Target, a phage head-tail adapter protein: MKYDAVIYLITETDGQDDIGNYKPIKMKRKVYANPFTVGRAEFSAAAQKGLKPEYSFQVNTIDYASEEKAEYLGQEYDVYRTQQSGDKTTVYLTKRVANGRN

Starting binder, a nanobody (VHH): QVQLQESGGGLVQAGGSLRLSCAASGSISGILKMGWYRQAPGKQRELLASINSKGKLMYADSVKDRFTISRDNAKNTVYLQINSLKPEDTAVYYCNSMTYIDRYTVEHYWGQGTQVTVSS

Predicted structure:
């Protein structure tokens, strides 16, 4: 691929507030990724589970820690599926509609 | 910052089993993922299994029916149970950690490896 996309892989780690309550710390790390087009079969499979694939990205497997959230272009997405092939892992991103209320 | 010590390798006959252990020490609170890799002579190092800080597992397709990764949080130790061993499983097995060194950056740490040799 001639151009790499930038995504941020997001995880929460344990932390505590000033009075000792658990307050997760959100860690966000930059990862270079190759954007892939989401294929028709993936759209159909995701739709049966009520999900709409928004993006897919390939990363090096060693750089992926099974994170469940990613940020792309300032917006946060859920990782709903991954596919490993050799030393590469493809992450599939969705933006949930109506499951969380703001 | 993280030190990893593997153990449990050795010589075993085909069909046998081994349990590999990887004990982590040092700056362990930042560990995001721990995993097992192997490398046979003349081949590239390959991922076998990993477990992240939230307990999510990943397996290579080639081993998912025979290998099991697990973790003992009290001992900061990750295990790899390797069953139904074949001569093709002969390799040096490496433990790896992916660890935050600050809130933006991870580093990989590796153990020295433990040899697994499977005879027919």
């Amino acid at each position: 691929m001639k151009y790499d996309a930038v995504i941020y892989l997001i995880t929460e780690t344990d932390g505590q507030d000033d009075i000792g309550n658990y307050k997760p710390i959100k860690m966000k790390r930059k990862v270079y990724a190759n954007p892939f087009t989401v294929g028709r079969a993936e759209f159909s499979a995701a739709a049966q589970k009520g999900l709409k694939p928004e993006y897919s990205f390939q990363v090096n497997t060693i750089d992926y820690a099974s994170e469940e959230k990613a940020e792309y272009l300032g917006q946060e997405y859920d990782v709903y599926r991954t596919q490993q092939s050799g030393d590469k892992t493809t992450v599939y991103l969705t933006k949930r509609v109506a499951n969380g209320r703001n | 910052q993280v030190q990893l010590q593997e153990s449990g390798g050795g010589l075993v006959q085909a069909g046998g089993s081994l349990r590999l252990s990887c004990a982590a020490s040092g700056s362990i609170s930042g560990i995001l993922k721990m995993g097992w890799y192997r490398q046979a002579p003349g081949k590239q190092r390959e991922l076998l299994a990993s477990i992240n800080s939230k307990g999510k597992l990943m397996y290579a397709d080639s081993v998912k029916d025979r290998f099991t990764i697990s973790r003992d949080n009290a001992k900061n130790t990750v295990y790899l149970q390797i069953n139904s061993l074949k001569p093709e499983d002969t390799a040096v097995y490496y433990c790896n950690s992916m660890t935050y060194i600050d809130r933006y950056t991870v580093e990989h740490y590796w153990g020295q490896g433990t040899q697994v040799t499977v005879s027919s």

The site comprised the target's helical residues T61, I62 and D63, the adjoining loop from Y64 to E68, and strand residues T11, E12, M27, K28, R29 and Q84. Nanobody residues are numbered sequentially along the chain. All structures and outcomes were computed predictions, not laboratory measurements. Each candidate introduced replacements into the baseline, the best nanobody up to that point.

## Candidate 1: L32V

L32, in CDR1, lay against target T11, R29 and A65. Taken on its own, L32V appeared to disfavor predicted binding, and the baseline was kept. Valine retained only A65, although binder K33 and L47 gained contacts with target T61. The shorter side chain probably could not bridge the target's strands and loop.

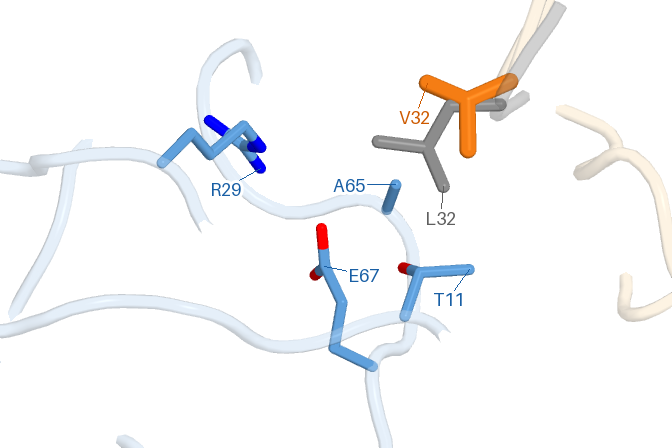
L32V near target T11, R29, A65 and E67, with the old side chain gray, the new one orange and the target blue. The close-ups each come from a single predicted structure, whose polar contacts are dashed; some don't hold up in repeat predictions, and the text doesn't count them.

## Candidate 2: N52Q/H108F

N52 (CDR2) hydrogen-bonded to the backbone of target A65, and H108 (CDR3) rested on target I62. With N52Q/H108F, predicted binding suffered severely, and the pair was dropped. No reliable complex emerged. A longer amide could have misplaced the hydrogen bond, or phenylalanine could have fitted poorly beside I62.

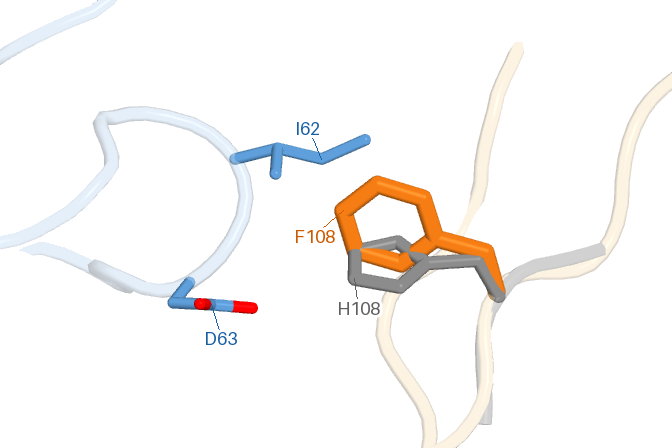
H108F overlaid on the baseline pose, near target I62 and D63.

## Candidate 3: K33E/K56S

K33 (CDR1) touched target A65 and hydrogen-bonded to the backbone of target Y64, while K56 (CDR2) lay against target S66. In silico, the affinity of K33E/K56S fell far below the baseline's, and its placement was uncertain. The discarded pair made the binder more negative near an acidic stretch of the target, a plausible penalty that could not be assigned to either replacement.

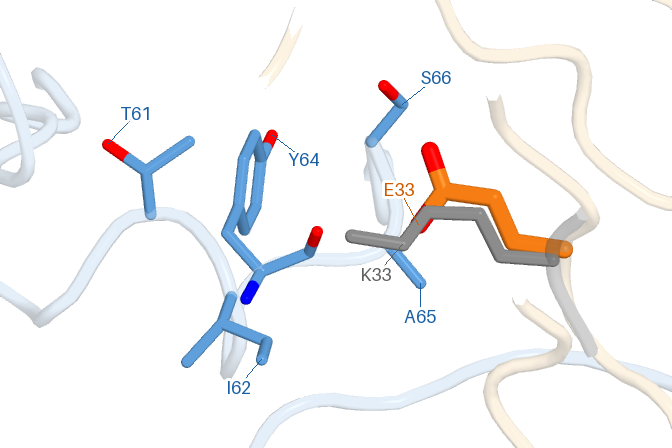
K33E overlaid on the baseline pose, near target T61, I62, Y64, A65 and S66.

## Candidate 4: Y100W/Y104V

In CDR3, Y100 covered target M27 and R29, while Y104 grazed target K28, R29 and K30. The Y100W/Y104V variant was predicted to associate more readily and became the baseline. W100 kept the same partners, V104 brushed K28 and R29, and framework L47 gained contact with target T61. The broader indole may have better covered the methionine and arginine side chains, although neither replacement was tested alone.

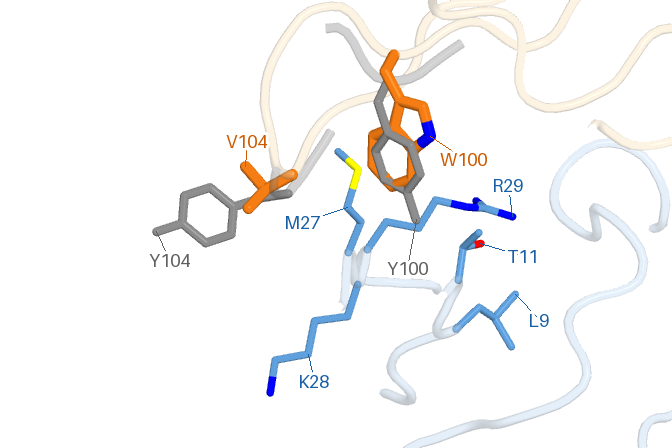
Y100W and Y104V near target L9, T11, M27, K28 and R29.

## Candidate 5: K33Y/H108N

K33 now hydrogen-bonded to the backbones of target I62 and Y64 and touched A65, while H108 still rested on target I62. Together, K33Y/H108N appeared to strongly disfavor predicted binding and were not kept. No dependable pose was available to separate their effects. One possibility was that the smaller asparagine covered I62 less well than a ring.

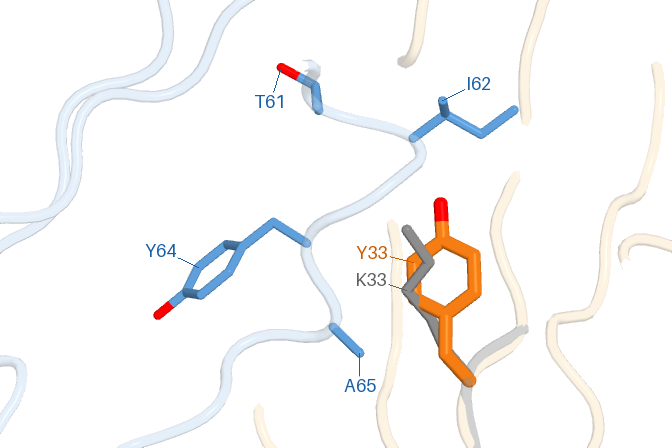
K33Y overlaid on the baseline pose, near target T61, I62, Y64 and A65.

## Candidate 6: K33F

This replacement exchanged the same lysine, with its hydrogen bonds to target I62 and Y64, for a nonpolar ring. With K33F, predicted binding improved, and the variant became the baseline. F33 kept only the contact with target A65. Elsewhere, binder L47 gained a backbone hydrogen bond to target Q84, K56 settled against target S66, and M98 exchanged target R29 for A65. The lysine's bonds were evidently dispensable, perhaps because a ring beside alanine avoided the cost of burying a charge.

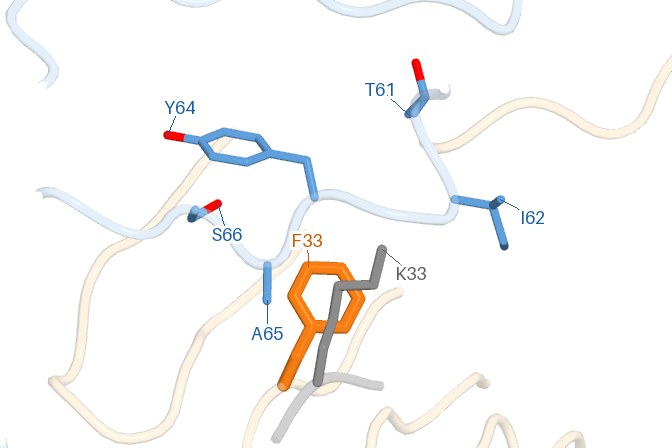
K33F near target T61, I62, Y64, A65 and S66.

## Candidate 7: I28T

I28, in CDR1, had no persistent contact with the target. The computed affinity of I28T was on par with that of the baseline, which was retained. Threonine likewise stayed clear of the target, so the added polarity probably had little bearing on the interface.

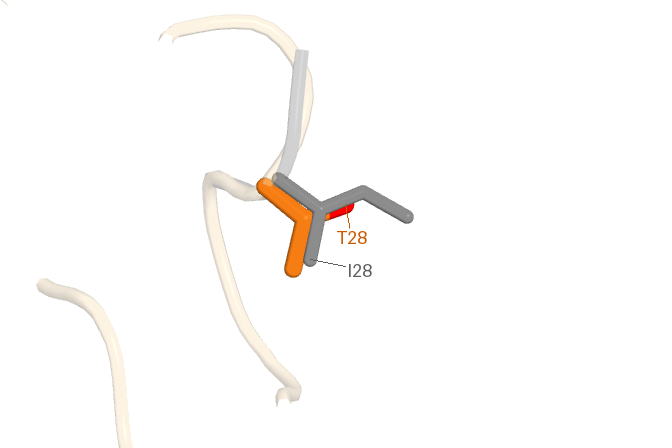
I28T, with no target residue close enough to be drawn.

## Candidate 8: K56D

K56 of CDR2 lay against target S66. The K56D variant was predicted to associate far less readily than the baseline and was discarded. Its binding mode could not be established. Aspartate may have been too short to reach S66 and repelled by nearby target E68. The earlier serine at this position had also removed both length and positive charge.

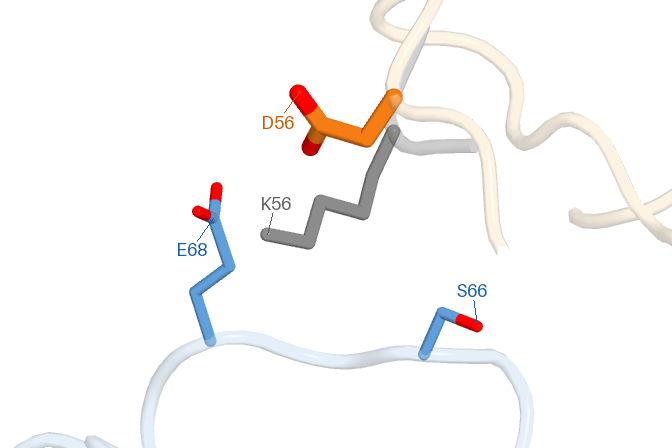
K56D overlaid on the baseline pose, near target S66 and E68.

## Candidate 9: F33Y/K54R

F33 touched target A65, while K54 (CDR2) lay along target T11 and E12 and hydrogen-bonded to the E12 backbone. As a pair, F33Y/K54R appeared neutral for predicted binding, leaving the baseline unchanged. Y33 kept A65. R54 retained T11 and the hydrogen bond and formed a salt bridge with target E68, but packing against E12 was lost, as was the bond from binder L47 to target Q84. Gains and losses may have cancelled. The tolerance of tyrosine here cast suspicion on H108N in candidate 5.

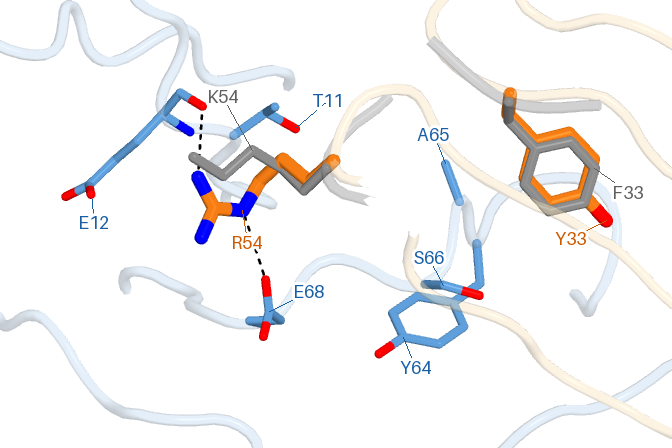
K54R and F33Y near target T11, E12, Y64, A65, S66 and E68.

## Candidate 10: L32K

L32 still spanned target T11, R29 and A65. With L32K, predicted binding suffered greatly, and leucine was retained. The variant had no trustworthy placement. Lysine probably brought an unwelcome charge into a largely nonpolar contact, close to the positive R29.

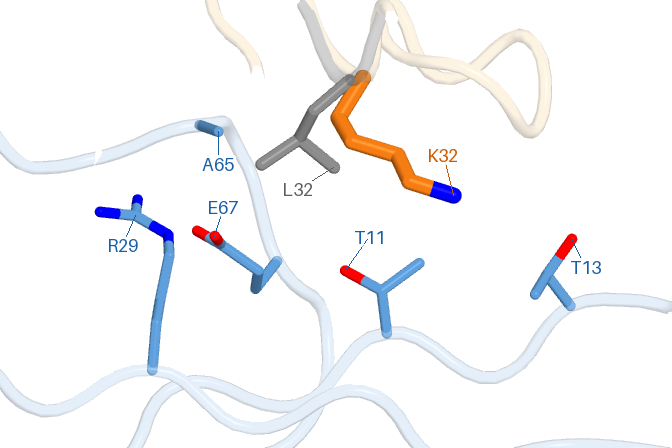
L32K overlaid on the baseline pose, near target T11, T13, R29, A65 and E67.

## Candidate 11: S50Y

S50, in CDR2, made only glancing contact with target S66. In silico, the affinity of S50Y declined steeply, so the baseline stood. No credible complex was obtained. The slight original contact need not have meant spare room, and tyrosine probably crowded the target's loop.

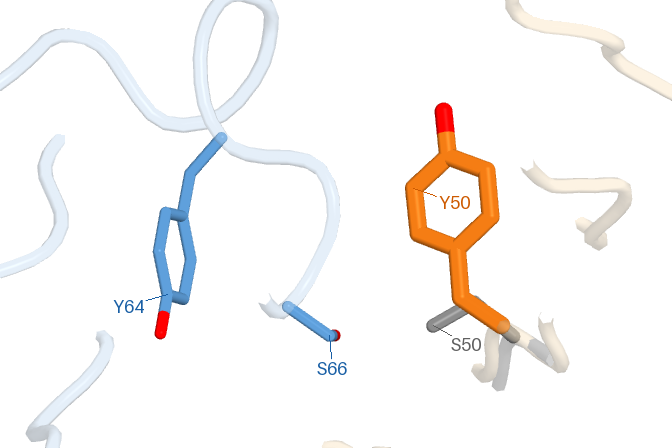
S50Y overlaid on the baseline pose, near target Y64 and S66.

## Candidate 12: L32I/H108R

L32 bridged target T11, R29 and A65, while H108 both rested on target I62 and hydrogen-bonded to its backbone. The L32I/H108R variant was predicted to associate much less readily and was set aside. Its pose was unresolved. Isoleucine branches close to the backbone, as valine does, and arginine lacks histidine's compact ring, so either could have spoiled the fit.

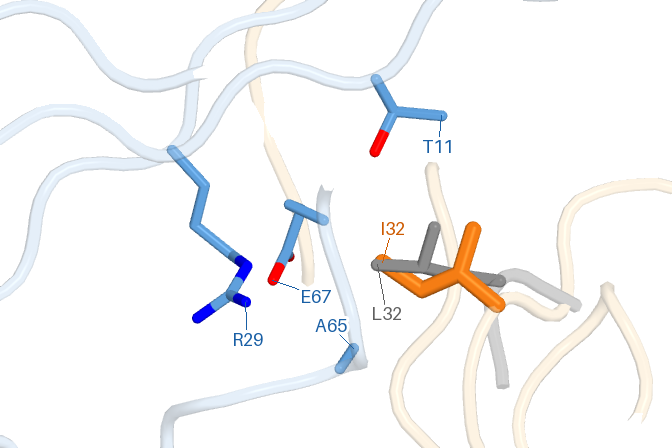
L32I near target T11, R29, A65 and E67.

## Candidate 13: N52H

N52 now hydrogen-bonded to the backbones of target A65 and S66. Taken on its own, N52H appeared to weaken predicted binding sharply, and asparagine was retained. No convincing arrangement was found. Histidine can form hydrogen bonds, but like the earlier glutamine it is larger than asparagine and probably presented its polar atoms in unsuitable places.

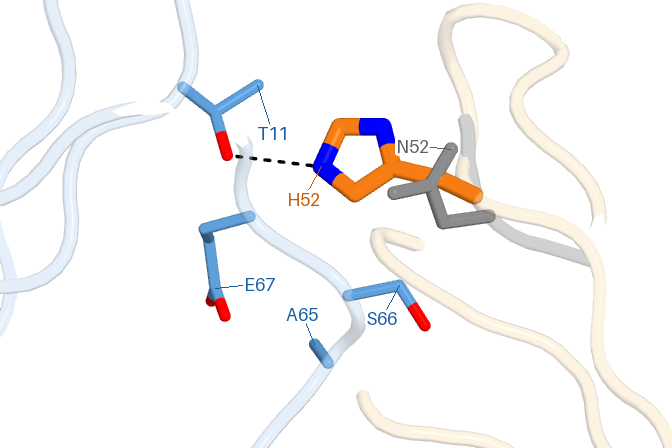
N52H near target T11, A65, S66 and E67.

## Candidate 14: H108W

H108 contacted both the side chain region and the backbone of target I62. With H108W, predicted binding suffered heavily, and the baseline was kept. The nanobody could not be placed reliably. This single replacement, together with the paired phenylalanine, asparagine and arginine variants, suggested that the position needed histidine's particular combination of ring size and hydrogen-bonding geometry.

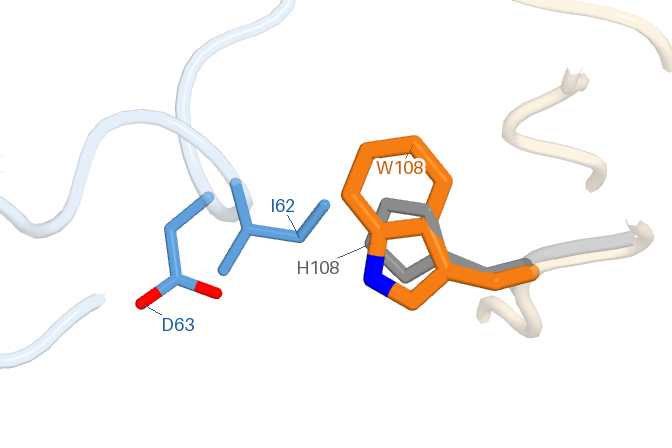
H108W overlaid on the baseline pose, near target I62 and D63.

## Candidate 15: K54L/V104L

K54 lay along target T11 and E12 and bonded to the E12 backbone, whereas V104 only brushed target K28 and R29. The computed affinity of K54L/V104L declined relative to the baseline, and neither was adopted. L54 kept T11 but lost E12 entirely, while L104 remained peripheral. Losing a basic hydrogen-bond donor beside a glutamate was the likelier cause, although it was not isolated.

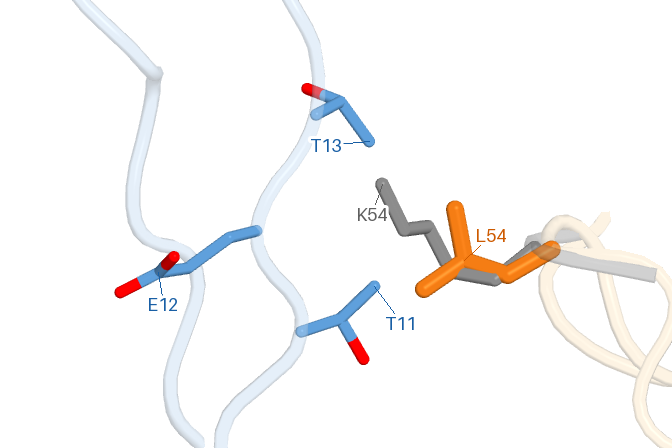
K54L near target T11, E12 and T13.

## Candidate 16: S53Q/R103I

S53 (CDR2) skimmed target T11, and R103 (CDR3) skimmed target M27 and K28. The S53Q/R103I variant was predicted to associate less readily and was not carried forward. Q53 lightly touched target T11, E12 and T13, while I103 kept the arginine's marginal contacts. These small differences did not explain the decline.

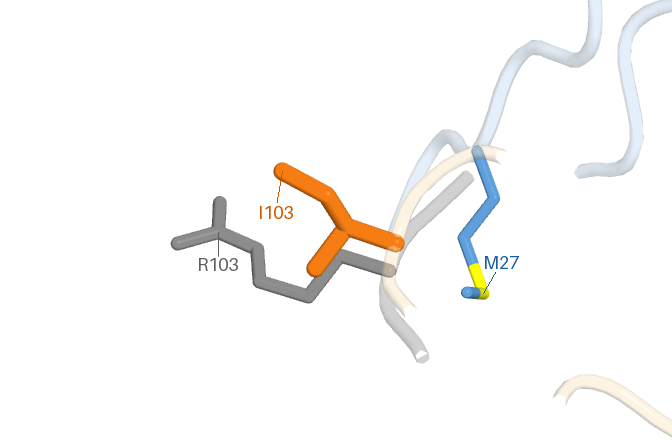
R103I near target M27.

## Candidate 17: L32D

The leucine in CDR1 remained in contact with target T11, R29 and A65. Taken on its own, L32D appeared to strongly disfavor predicted binding, and the baseline stood. No well-defined complex resulted. Although aspartate might have paired with R29, it was probably too short and polar to substitute for leucine, and target E67 was also nearby. Neither charge had suited this position.

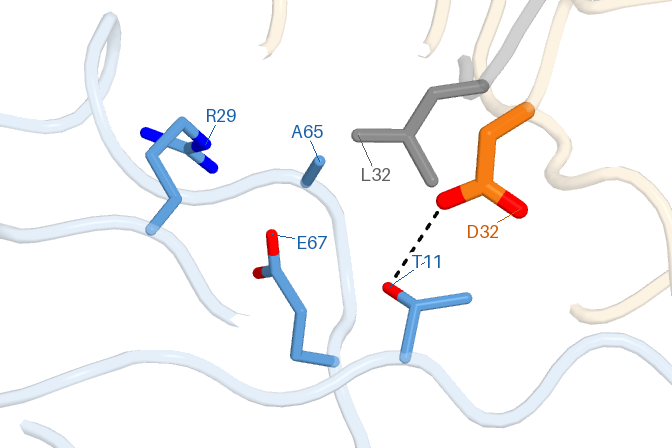
L32D near target T11, R29, A65 and E67.

## The resulting design

The best design overall was candidate 6, carrying K33F/Y100W/Y104V. Its predicted binding was far better than that of the starting nanobody, although the modelled interface was only moderately certain.

Final sequence: QVQLQESGGGLVQAGGSLRLSCAASGSISGILFMGWYRQAPGKQRELLASINSKGKLMYADSVKDRFTISRDNAKNTVYLQINSLKPEDTAVYYCNSMTWIDRVTVEHYWGQGTQVTVSS

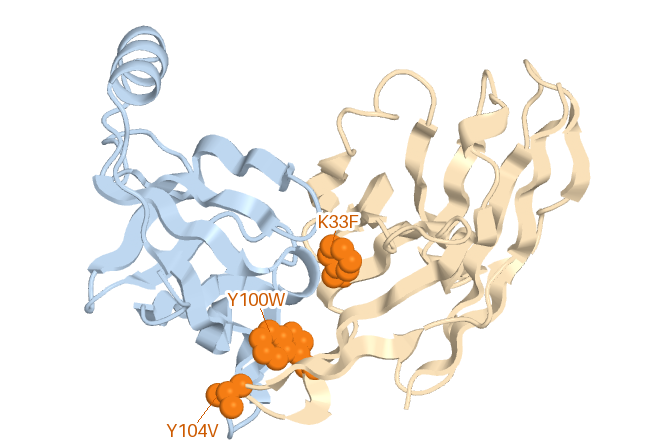
The final complex, with the target pale blue, the binder pale orange and the side chains differing from the start as orange spheres.

The predictions favored nonpolar and aromatic side chains over the middle of the site. Leucine at binder position 32 joined target T11, R29 and A65, and phenylalanine at 33 covered A65, with tyrosine tolerated alongside K54R. Tryptophan at 100, introduced together with valine at 104, lay over target M27 and R29. Further support came from binder positions that were never varied: Y37 and W110 at target I62, L47 at T61 and Q84, M98 along D63 to A65, and V106 at R29.

Around these contacts, the predictions favored closely fitted polar residues. Asparagine at binder position 52 bonded to the backbone of target A65 and S66, and histidine at 108 to that of I62. Long basic side chains suited the target's acidic edge, with lysine or possibly arginine at binder position 54, beside target E12, and lysine at 56, beside target S66. The predictions argued against shortening or charging binder position 32, placing a bulky ring at 50, enlarging 52, replacing the histidine at 108, and introducing an acid at 56.